# Shaping a minibinder against a MaoC-like protein

Our starting design is a 92-residue minibinder with no clearly predicted way of sitting on its target, a bacterial MaoC-like domain-containing protein.

Target sequence: MAKQVCYEDVELGTEVTPLAKIATTRMLVQWAGASGDFNPLHYDEDFAKAMGVGAPIVHGALKRAWLGQLMTDWIGEDGRLKKLSCQYRGMDYPRKMKTMEEPRDGETWWCKGKVIKKYEEGGEHLVECEIWVENGKGDRTTPGSALVALPARKKK

Starting binder sequence: MTLRERIKEKVEKWAKENGLDITVKFNPYSQETEDSHPISSLLVNGKGEVVKLPIEKFDDLLDFLDEEIGEEYGANFAYSEYEDKRYLYVLN

The predicted pose of the binder on its target:
């Protein structure tokens, strides 16, 4: 477990610990089963072409879940994720599979964030972050924001 | 009013406010069923010709649509480019 991030540890511009993801067609199948989102845009090549995206795309909600994990991993057990929002501005295309478990070579996605605001409200130590998912070319295909509550550091 | 009708209304409003002759042509797969997902369209002019805005203008349109429609319908607006056309999407 990483050391607990406390309110006093962050300042404007502090970077959230980056989170790497490898989206695969297998991951999309797993997400579809777990979420119930079986829209053909995520698995049917002909449907995706007809819709103008060219090939099946990663679910927006899966990328939102990645950003959720980005924040919960960073804020730790004593932090609370109060608000998270994002926009699905760009399309992300999963790697195909080489074997049942091994993906083909391709992109690594990076979930990132930085602190843009700190304030205290209602007895809570609040931190607002800009967050986003980058594709392998560095494009921010899924920008957003998060609001977290962080614990105060214990005093001696 | 359907989500497609609202999209058309707001795109045309935005276009007018920006001095542009633009409306939408919905992809036939963008059927008006129980849900809005997925809705795909092209921007066209009064002659039905596809219009490709500078990316900065297109991003402004997406922000406008998010503000005007997004909360009401739980919709998110995005784009892609395929075969030299830029598609406007509604995603959930």
């Amino acid at each position: 477990m990483a050391k607990q991030v406390c309110y006093e540890d962050v300042e404007l511009g502090t970077e959230v610990t980056p989170l790497a993801k490898i989206a695969t067609t297998r991951m999309l199948v797993q997400w579809a089963g777990a979420s119930g989102d079986f829209n053909p845009l995520h698995y049917d090549e002909d449907f995706a072409k007809a819709m103008g995206v060219g090939a099946p795309i990663v679910h927006g909600a899966l990328k939102r879940a990645w950003l959720g994990q980005l924040m919960t991993d960073w804020i730790g057990e004593d932090g609370r994720l109060k608000k998270l929002s994002c926009q699905y501005r760009g399309m992300d295309y999963p790697r195909k599979m080489k074997t049942m478990e091994e993906p083909r070579d391709g992109e690594t996605w990076w979930c990132k964030g930085k602190v843009i605001k700190k304030y205290e409200e209602g007895g809570e130590h609040l931190v607002e972050c800009e967050i986003w998912v980058e594709n392998g070319k560095g494009d921010r295909t899924t920008p957003g924001s998060a609001l977290v509550a962080l614990p105060a550091r214990k005093k001696k | 009013m359907t989500l497609r009708e609202r999209i058309k209304e707001k795109v045309e409003k935005w276009a007018k406010e920006n001095g542009l002759d633009i409306t939408v042509k919905f992809n036939p797969y963008s059927q008006e069923t129980e849900d809005s997902h997925p809705i795909s369209s092209l921007l066209v002019n009064g002659k039905g010709e596809v219009v490709k805005l500078p990316i900065e203008k297109f991003d402004d349109l997406l922000d406008f649509l998010d503000e005007e429609i997004g909360e009401e319908y739980g919709a998110n607006f995005a784009y892609s480019e395929y075969e030299d056309k830029r598609y406007l999407y509604v995603l959930n």

Every structure and outcome here is a computed prediction, unverified by measurement. Each mutant edits the best binder so far, which we call the current lead.

## Asp66→Asn

Problem: Does Asp66→Asn, in the binder's second helix, compromise predicted binding relative to the starting design?

Solution: No, it matches it. The neutral amide only grazes target Arg89, and the uncertain starting pose offers no contacts for comparison. We keep Asp66.

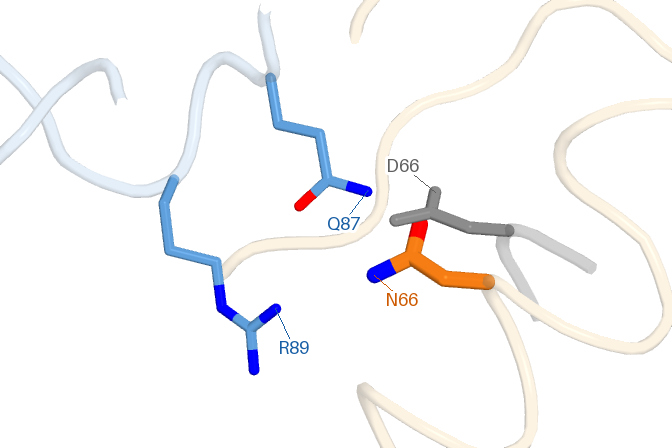
Asp66→Asn near target Gln87 and Arg89, with the old side chain gray, the new one orange and target residues blue. Here and below, any dashes link polar atoms that lie close in one sampled model; the text counts only contacts that most of the models share.

## Pro38→Ser

Problem: If we introduce Pro38→Ser in the third strand, does predicted binding go down?

Solution: No, it goes up. Where there was no reliable pose, binder Ser38 now hydrogen-bonds to target Asn39. Serine offers a hydroxyl and a backbone NH, both absent from proline, and probably suits a strand better. This mutant becomes the current lead.

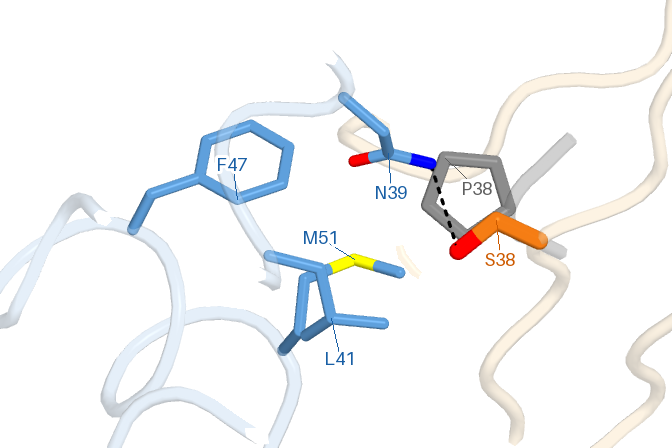
Pro38→Ser with target Asn39, Leu41, Phe47 and Met51.

## Asn92→Leu

Problem: Does Asn92→Leu, at the binder's C-terminus, reduce its modelled hold on the target?

Solution: Yes, the predicted hold is reduced. Asparagine brushes target Tyr88, while leucine finds no lasting partner. So faint a contact explains little, though this position may prefer a polar group. Asn92 stays.

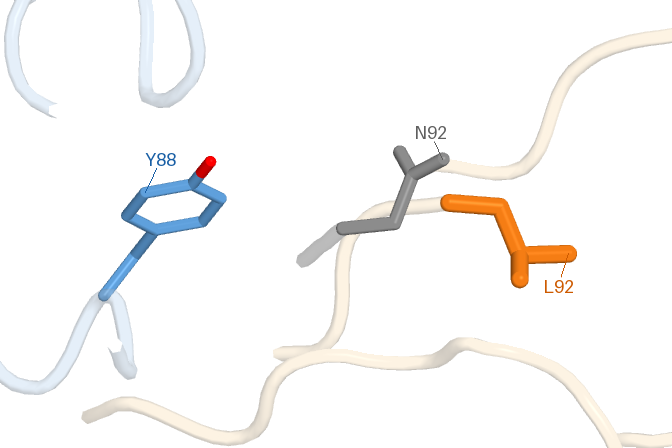
Asn92→Leu with target Tyr88.

## Tyr89→Ile

Problem: Would Tyr89→Ile, in the fifth strand, be expected to bind less well than the current lead?

Solution: No, it is predicted to bind far better. Tyrosine lies against target Leu41, Met51, Val53 and Met91 and hydrogen-bonds to the Met51 backbone. Isoleucine keeps only Val53 and Met91. Binder Asn27 also leaves target Met51, and binder Ser80 leaves target Met91.

Lost contacts do not explain a gain. Perhaps the compact, β-branched isoleucine fits this hydrophobic patch and its own strand more comfortably. We carry Ile89 forward.

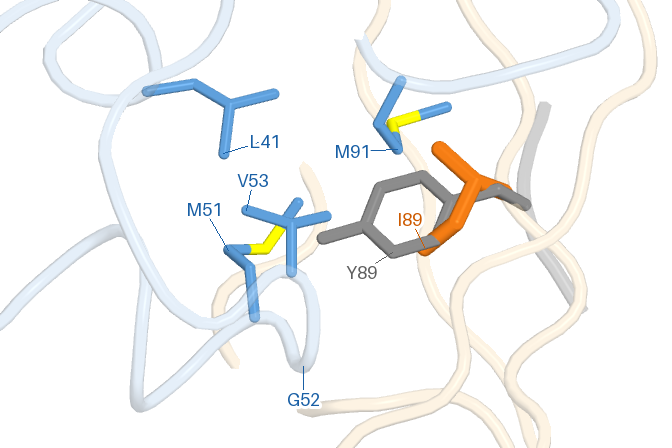
Tyr89→Ile with target Leu41, Met51, Gly52, Val53 and Met91.

## Tyr79→Arg

Problem: Is the Tyr79→Arg mutant, edited in the fourth strand, a poorer predicted binder than the current lead?

Solution: No, it is computed to be a better one. Both residues make a backbone-to-backbone hydrogen bond with target Arg89, so the contacts leave the gain unexplained. Arg79 joins the current lead.

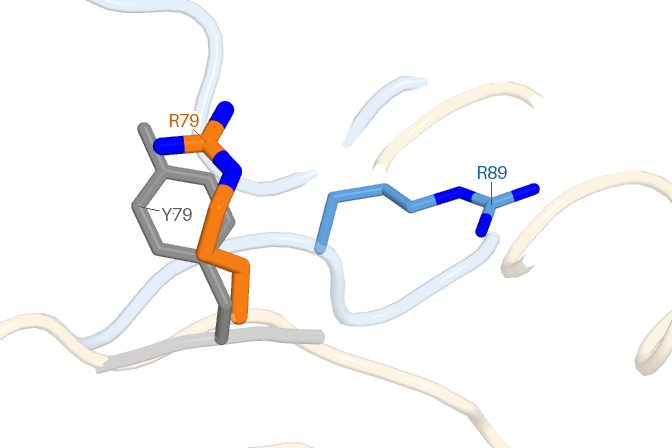
Tyr79→Arg with target Arg89.

## Asn76→Gln

Problem: Does Asn76→Gln, in the fourth strand, compromise predicted binding?

Solution: No, it roughly matches the current lead. Both amides rest on target Tyr88, and the longer glutamine adds hydrogen bonds to target Arg64 and the Cys86 backbone. Binder Asn27, His37 and Ala78 also gain contacts, but binder Tyr29 leaves target Phe47 and Met51, and binder Asp66 loses its bond to target Gln87. These changes may cancel. We keep Asn76.

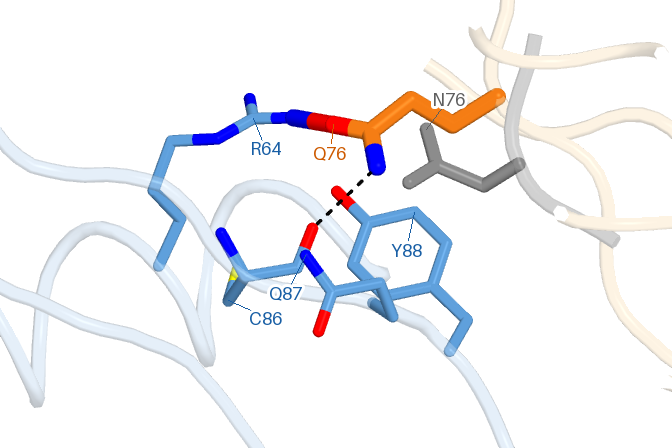
Asn76→Gln with target Arg64, Cys86, Gln87 and Tyr88.

## Glu81→Asp

Problem: If we introduce Glu81→Asp in the fourth strand, does modelled binding drop?

Solution: No, it holds steady. Neither acid has a stable target contact, so shortening the side chain while keeping its charge apparently matters little. The current lead is unchanged.

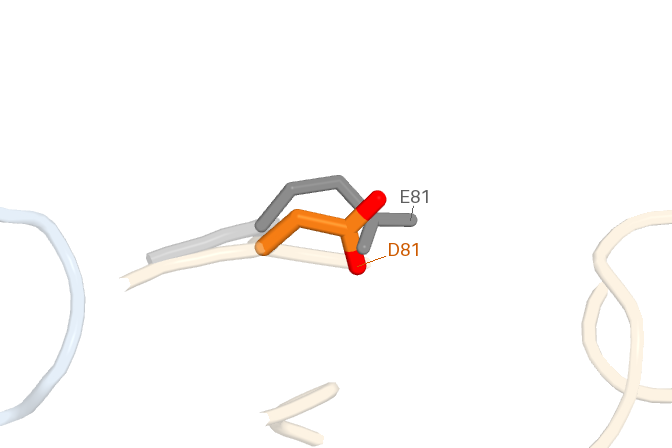
Glu81→Asp, with no target residue near enough to draw.

## Asn76→Met

Problem: Does Asn76→Met, in the fourth strand, loosen the binder's predicted hold?

Solution: No, the modelled hold is about the same. Methionine leans on target Tyr88 as asparagine does. Binder Asn27, His37 and Ser38 gain contacts, while binder Tyr29 loses target Phe47 and Met51 and binder Asp66 loses its bond to target Gln87. The position seems to tolerate both polar and nonpolar chains. Asn76 stays.

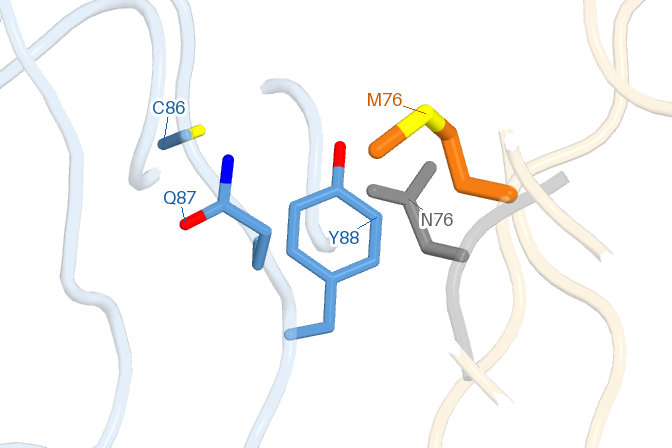
Asn76→Met with target Cys86, Gln87 and Tyr88.

## Asp84→Gly

Problem: Would Asp84→Gly, in a binder loop, be expected to bind less well?

Solution: No, about as well, by prediction. Neither residue engages the target steadily, which may be why losing a charge and adding flexibility is tolerated. We retain Asp84.

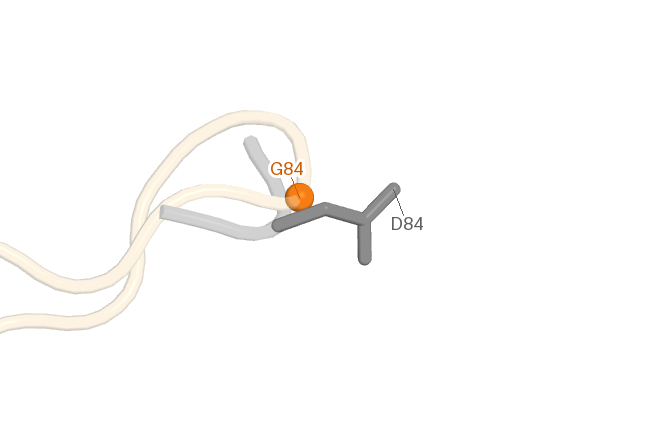
Asp84→Gly, with no target residue close enough to show.

## Ala75→Val

Problem: Is the Ala75→Val mutant, edited in the loop before the fourth strand, a poorer predicted binder?

Solution: Yes, it is computed to be poorer. Alanine skims target Gln87, whereas valine has no steady partner. Binder Asn27 and Leu91 gain packing, but binder Arg79 loses its backbone bond with target Arg89. The branched side chain may shift the adjoining strand. Ala75 stays.

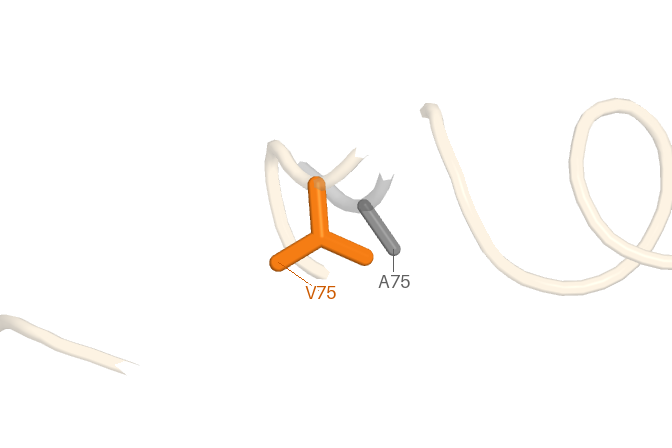
Ala75→Val, with no target residue within drawing range.

## Asp66→Glu

Problem: Does Asp66→Glu, in the second helix, compromise computed binding?

Solution: No, it is level with the current lead. Aspartate both touches and hydrogen-bonds to target Gln87, while the longer glutamate only touches it. That bond therefore seems dispensable here. We keep Asp66.

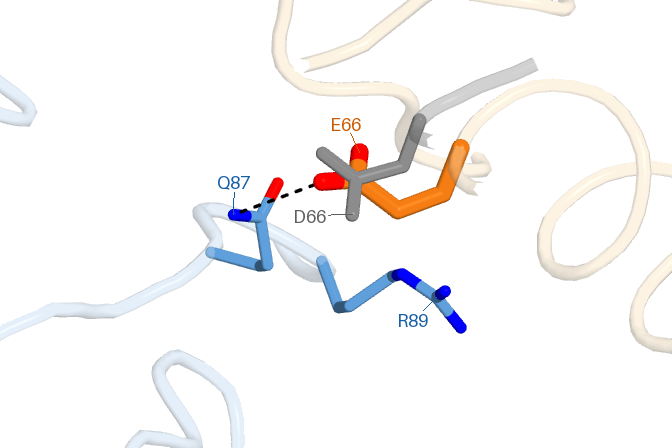
Asp66→Glu with target Gln87 and Arg89.

## Ser38→Pro

Problem: If we introduce Ser38→Pro, restoring the third strand's original residue, does predicted binding go down?

Solution: Yes, it drops. Proline presses against target Asn39, Leu41, Phe47 and Met51 but lacks serine's hydrogen bond to Asn39, and binder Tyr29 comes away from target Phe47 and Met51. Wider packing apparently cannot replace serine's bond or backbone geometry. Ser38 remains.

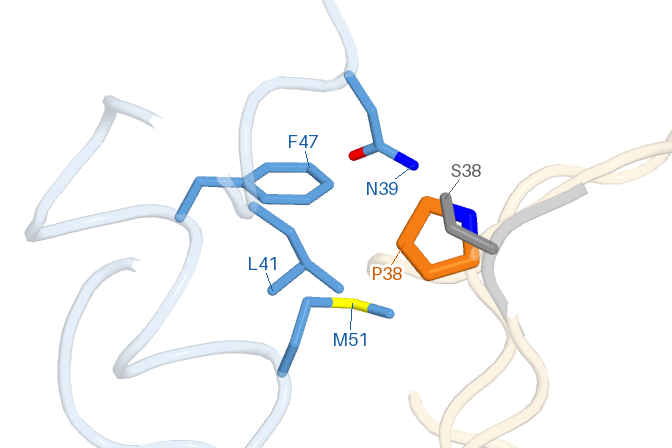
Ser38→Pro with target Asn39, Leu41, Phe47 and Met51.

## Tyr29→Leu, Asn76→Gln and Glu81→Asp

Problem: Do Tyr29→Leu in a loop, plus Asn76→Gln and Glu81→Asp in the fourth strand, reduce the modelled hold?

Solution: No, the predicted hold becomes firmer. Binder Leu29 keeps tyrosine's hydrophobic contacts with target Phe47 and Met51 but gives up Ala50. Binder Gln76 stays on target Tyr88 and adds hydrogen bonds to Arg64 and the Cys86 backbone. Binder Asp81, like the glutamate, has no steady partner.

Elsewhere, binder Asn27 and Asp59 meet target Met51 and Arg89 respectively, and binder Ala78 moves from target Arg89 to Tyr88. Binder Asp66 loses its bond to target Gln87, and binder Arg79 its backbone pairing with target Arg89.

The two strand edits are neutral singly, but Leu29 is untested alone, so the gain could come from it or from the combination. All three go forward.

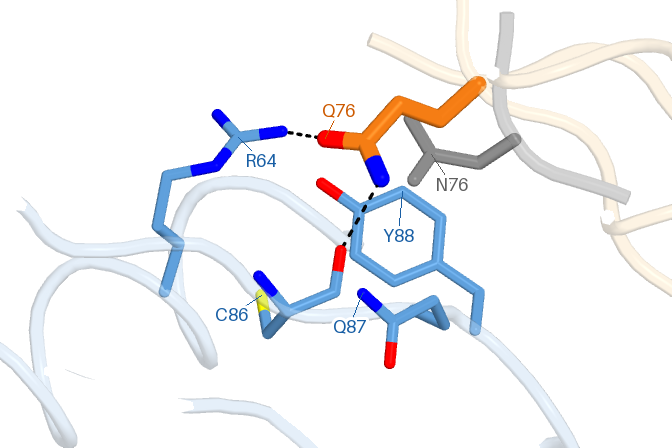
Asn76→Gln with target Arg64, Cys86, Gln87 and Tyr88.

## Asp66→Glu, Phe77→Asn and Val90→Ile

Problem: Would a mutant combining Asp66→Glu (second helix), Phe77→Asn (fourth strand) and Val90→Ile (fifth strand) be expected to bind less well?

Solution: Yes, it is predicted to bind far less well. Binder position 66 trades a salt bridge with target Arg89 for packing against Gln87. Binder position 77 loses its backbone hydrogen bond to target Arg89 and merely grazes Tyr88. Binder Ile90 lacks valine's faint touch on target Asn39.

Binder Leu29 gains target Ala50, but binder Gln76 loses its bond to target Cys86, and binder Leu91 leaves target Ile57 and Tyr88. Disruption around target Arg89 is a plausible cause, though no single edit can be blamed. We adopt none.

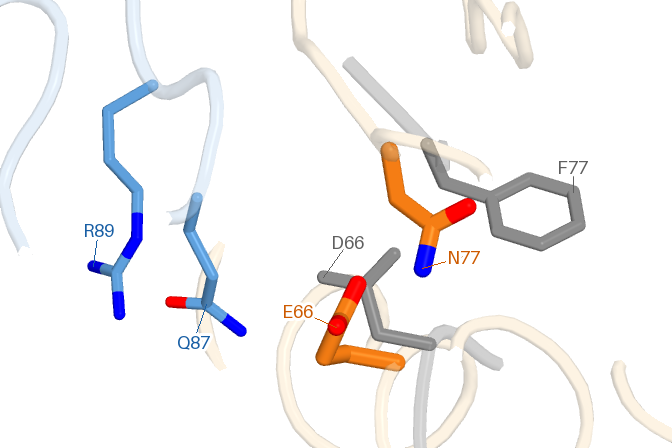
Asp66→Glu and Phe77→Asn with target Gln87 and Arg89.

## Asn27→Phe

Problem: Is the Asn27→Phe mutant, edited in a loop, a poorer predicted binder?

Solution: Yes, it is modelled as poorer. Asparagine hydrogen-bonds to the backbone of target Ala50 and rests against Met51. The phenyl ring cannot make that bond and scarcely reaches Ala50. Binder Tyr82 gains target Val53, but binder Gln76 loses its bond to target Cys86 and binder Leu91 loses its packing. A small polar group seems better suited here, and Asn27 stays.

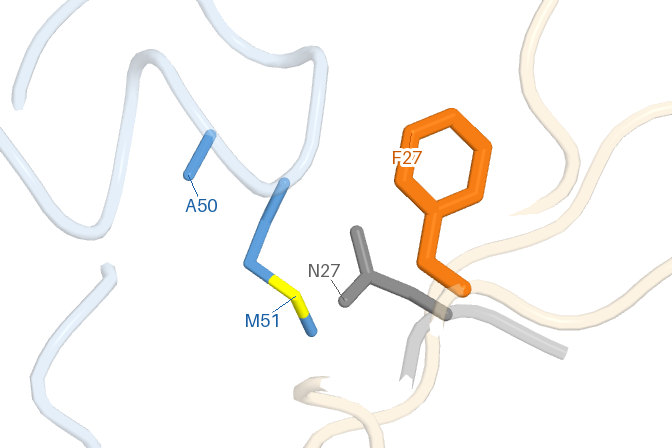
Asn27→Phe with target Ala50 and Met51.

## Arg79→Leu

Problem: Does Arg79→Leu, in the fourth strand, compromise predicted binding?

Solution: Yes, it does. Both residues hydrogen-bond to the backbone of target Arg89, leucine through its own backbone. However, binder Asp59 loses its packing and binder Phe77 its bond with that arginine, and binder Asn27 leaves target Met51. New contacts from binder Leu29, Gln76 and Ala78 apparently fail to compensate. Since arginine also outperforms tyrosine, a long, charged chain may suit this position. We keep Arg79.

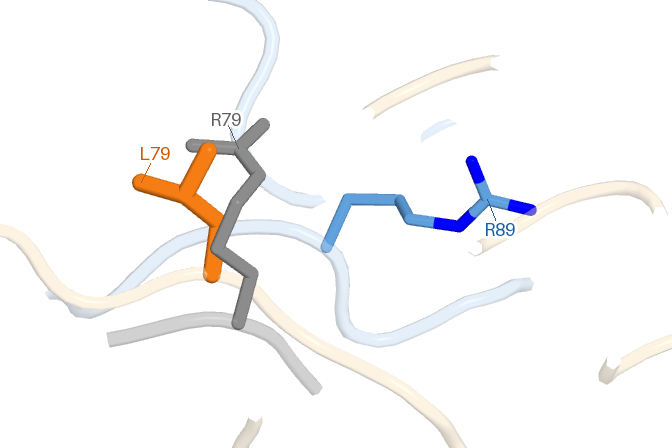
Arg79→Leu with target Arg89.

## Ser40→Trp

Problem: If we introduce Ser40→Trp in the third strand, does computed binding go down?

Solution: Yes, it drops steeply. Both residues touch target Met51 and hydrogen-bond to its backbone, and tryptophan also reaches target Leu41. Binder Tyr82 gains target Val53, yet binder Asn27, Leu29 and Gln76 lose their links to target Met51, Phe47 and Cys86 respectively. The bulky indole probably pushes the surrounding interface out of place. Ser40 stays.

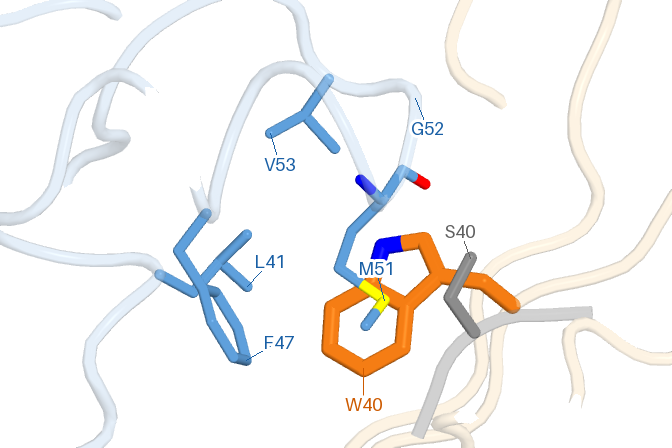
Ser40→Trp with target Leu41, Phe47, Met51, Gly52 and Val53.

## What this target wants from a binder

The best design carries Tyr29→Leu, Pro38→Ser, Asn76→Gln, Tyr79→Arg, Glu81→Asp and Tyr89→Ile. It has a confidently modelled interface and is predicted to bind far better than the start.

Final binder sequence: MTLRERIKEKVEKWAKENGLDITVKFNPLSQETEDSHSISSLLVNGKGEVVKLPIEKFDDLLDFLDEEIGEEYGAQFARSDYEDKRYLIVLN

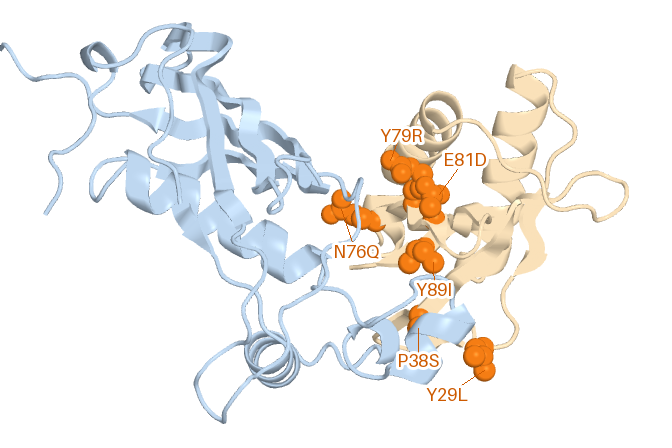
The final complex, with the target pale blue, the binder pale orange and side chains that differ from the start as orange spheres.

Around target Asn39, Ala50 and Met51, the predictions favor small hydrogen-bonding side chains: binder Asn27, Ser38 and Ser40. Hydrophobic patches take moderately sized aliphatic ones, with binder Ile89 on target Val53 and Met91 and, less certainly, binder Leu29 on target Phe47 and Met51.

Along target Cys86 to Arg89, the favored design lays down its fourth strand. Binder Gln76, the Phe77 backbone and Arg79 supply hydrogen bonds, while binder Asp63 and Asp66 form salt bridges with target Arg89. The predictions also prefer a small alanine at binder position 75 and a polar asparagine at 92, and they tolerate the edits tried at 76, 81 and 84.

They disfavor proline at binder position 38, large aromatics at 27, 40 and 89, valine at 75, leucine or tyrosine at 79, and leucine at 92. Above all, they favor side chains that fit with the surrounding interface over those that simply touch more of the target.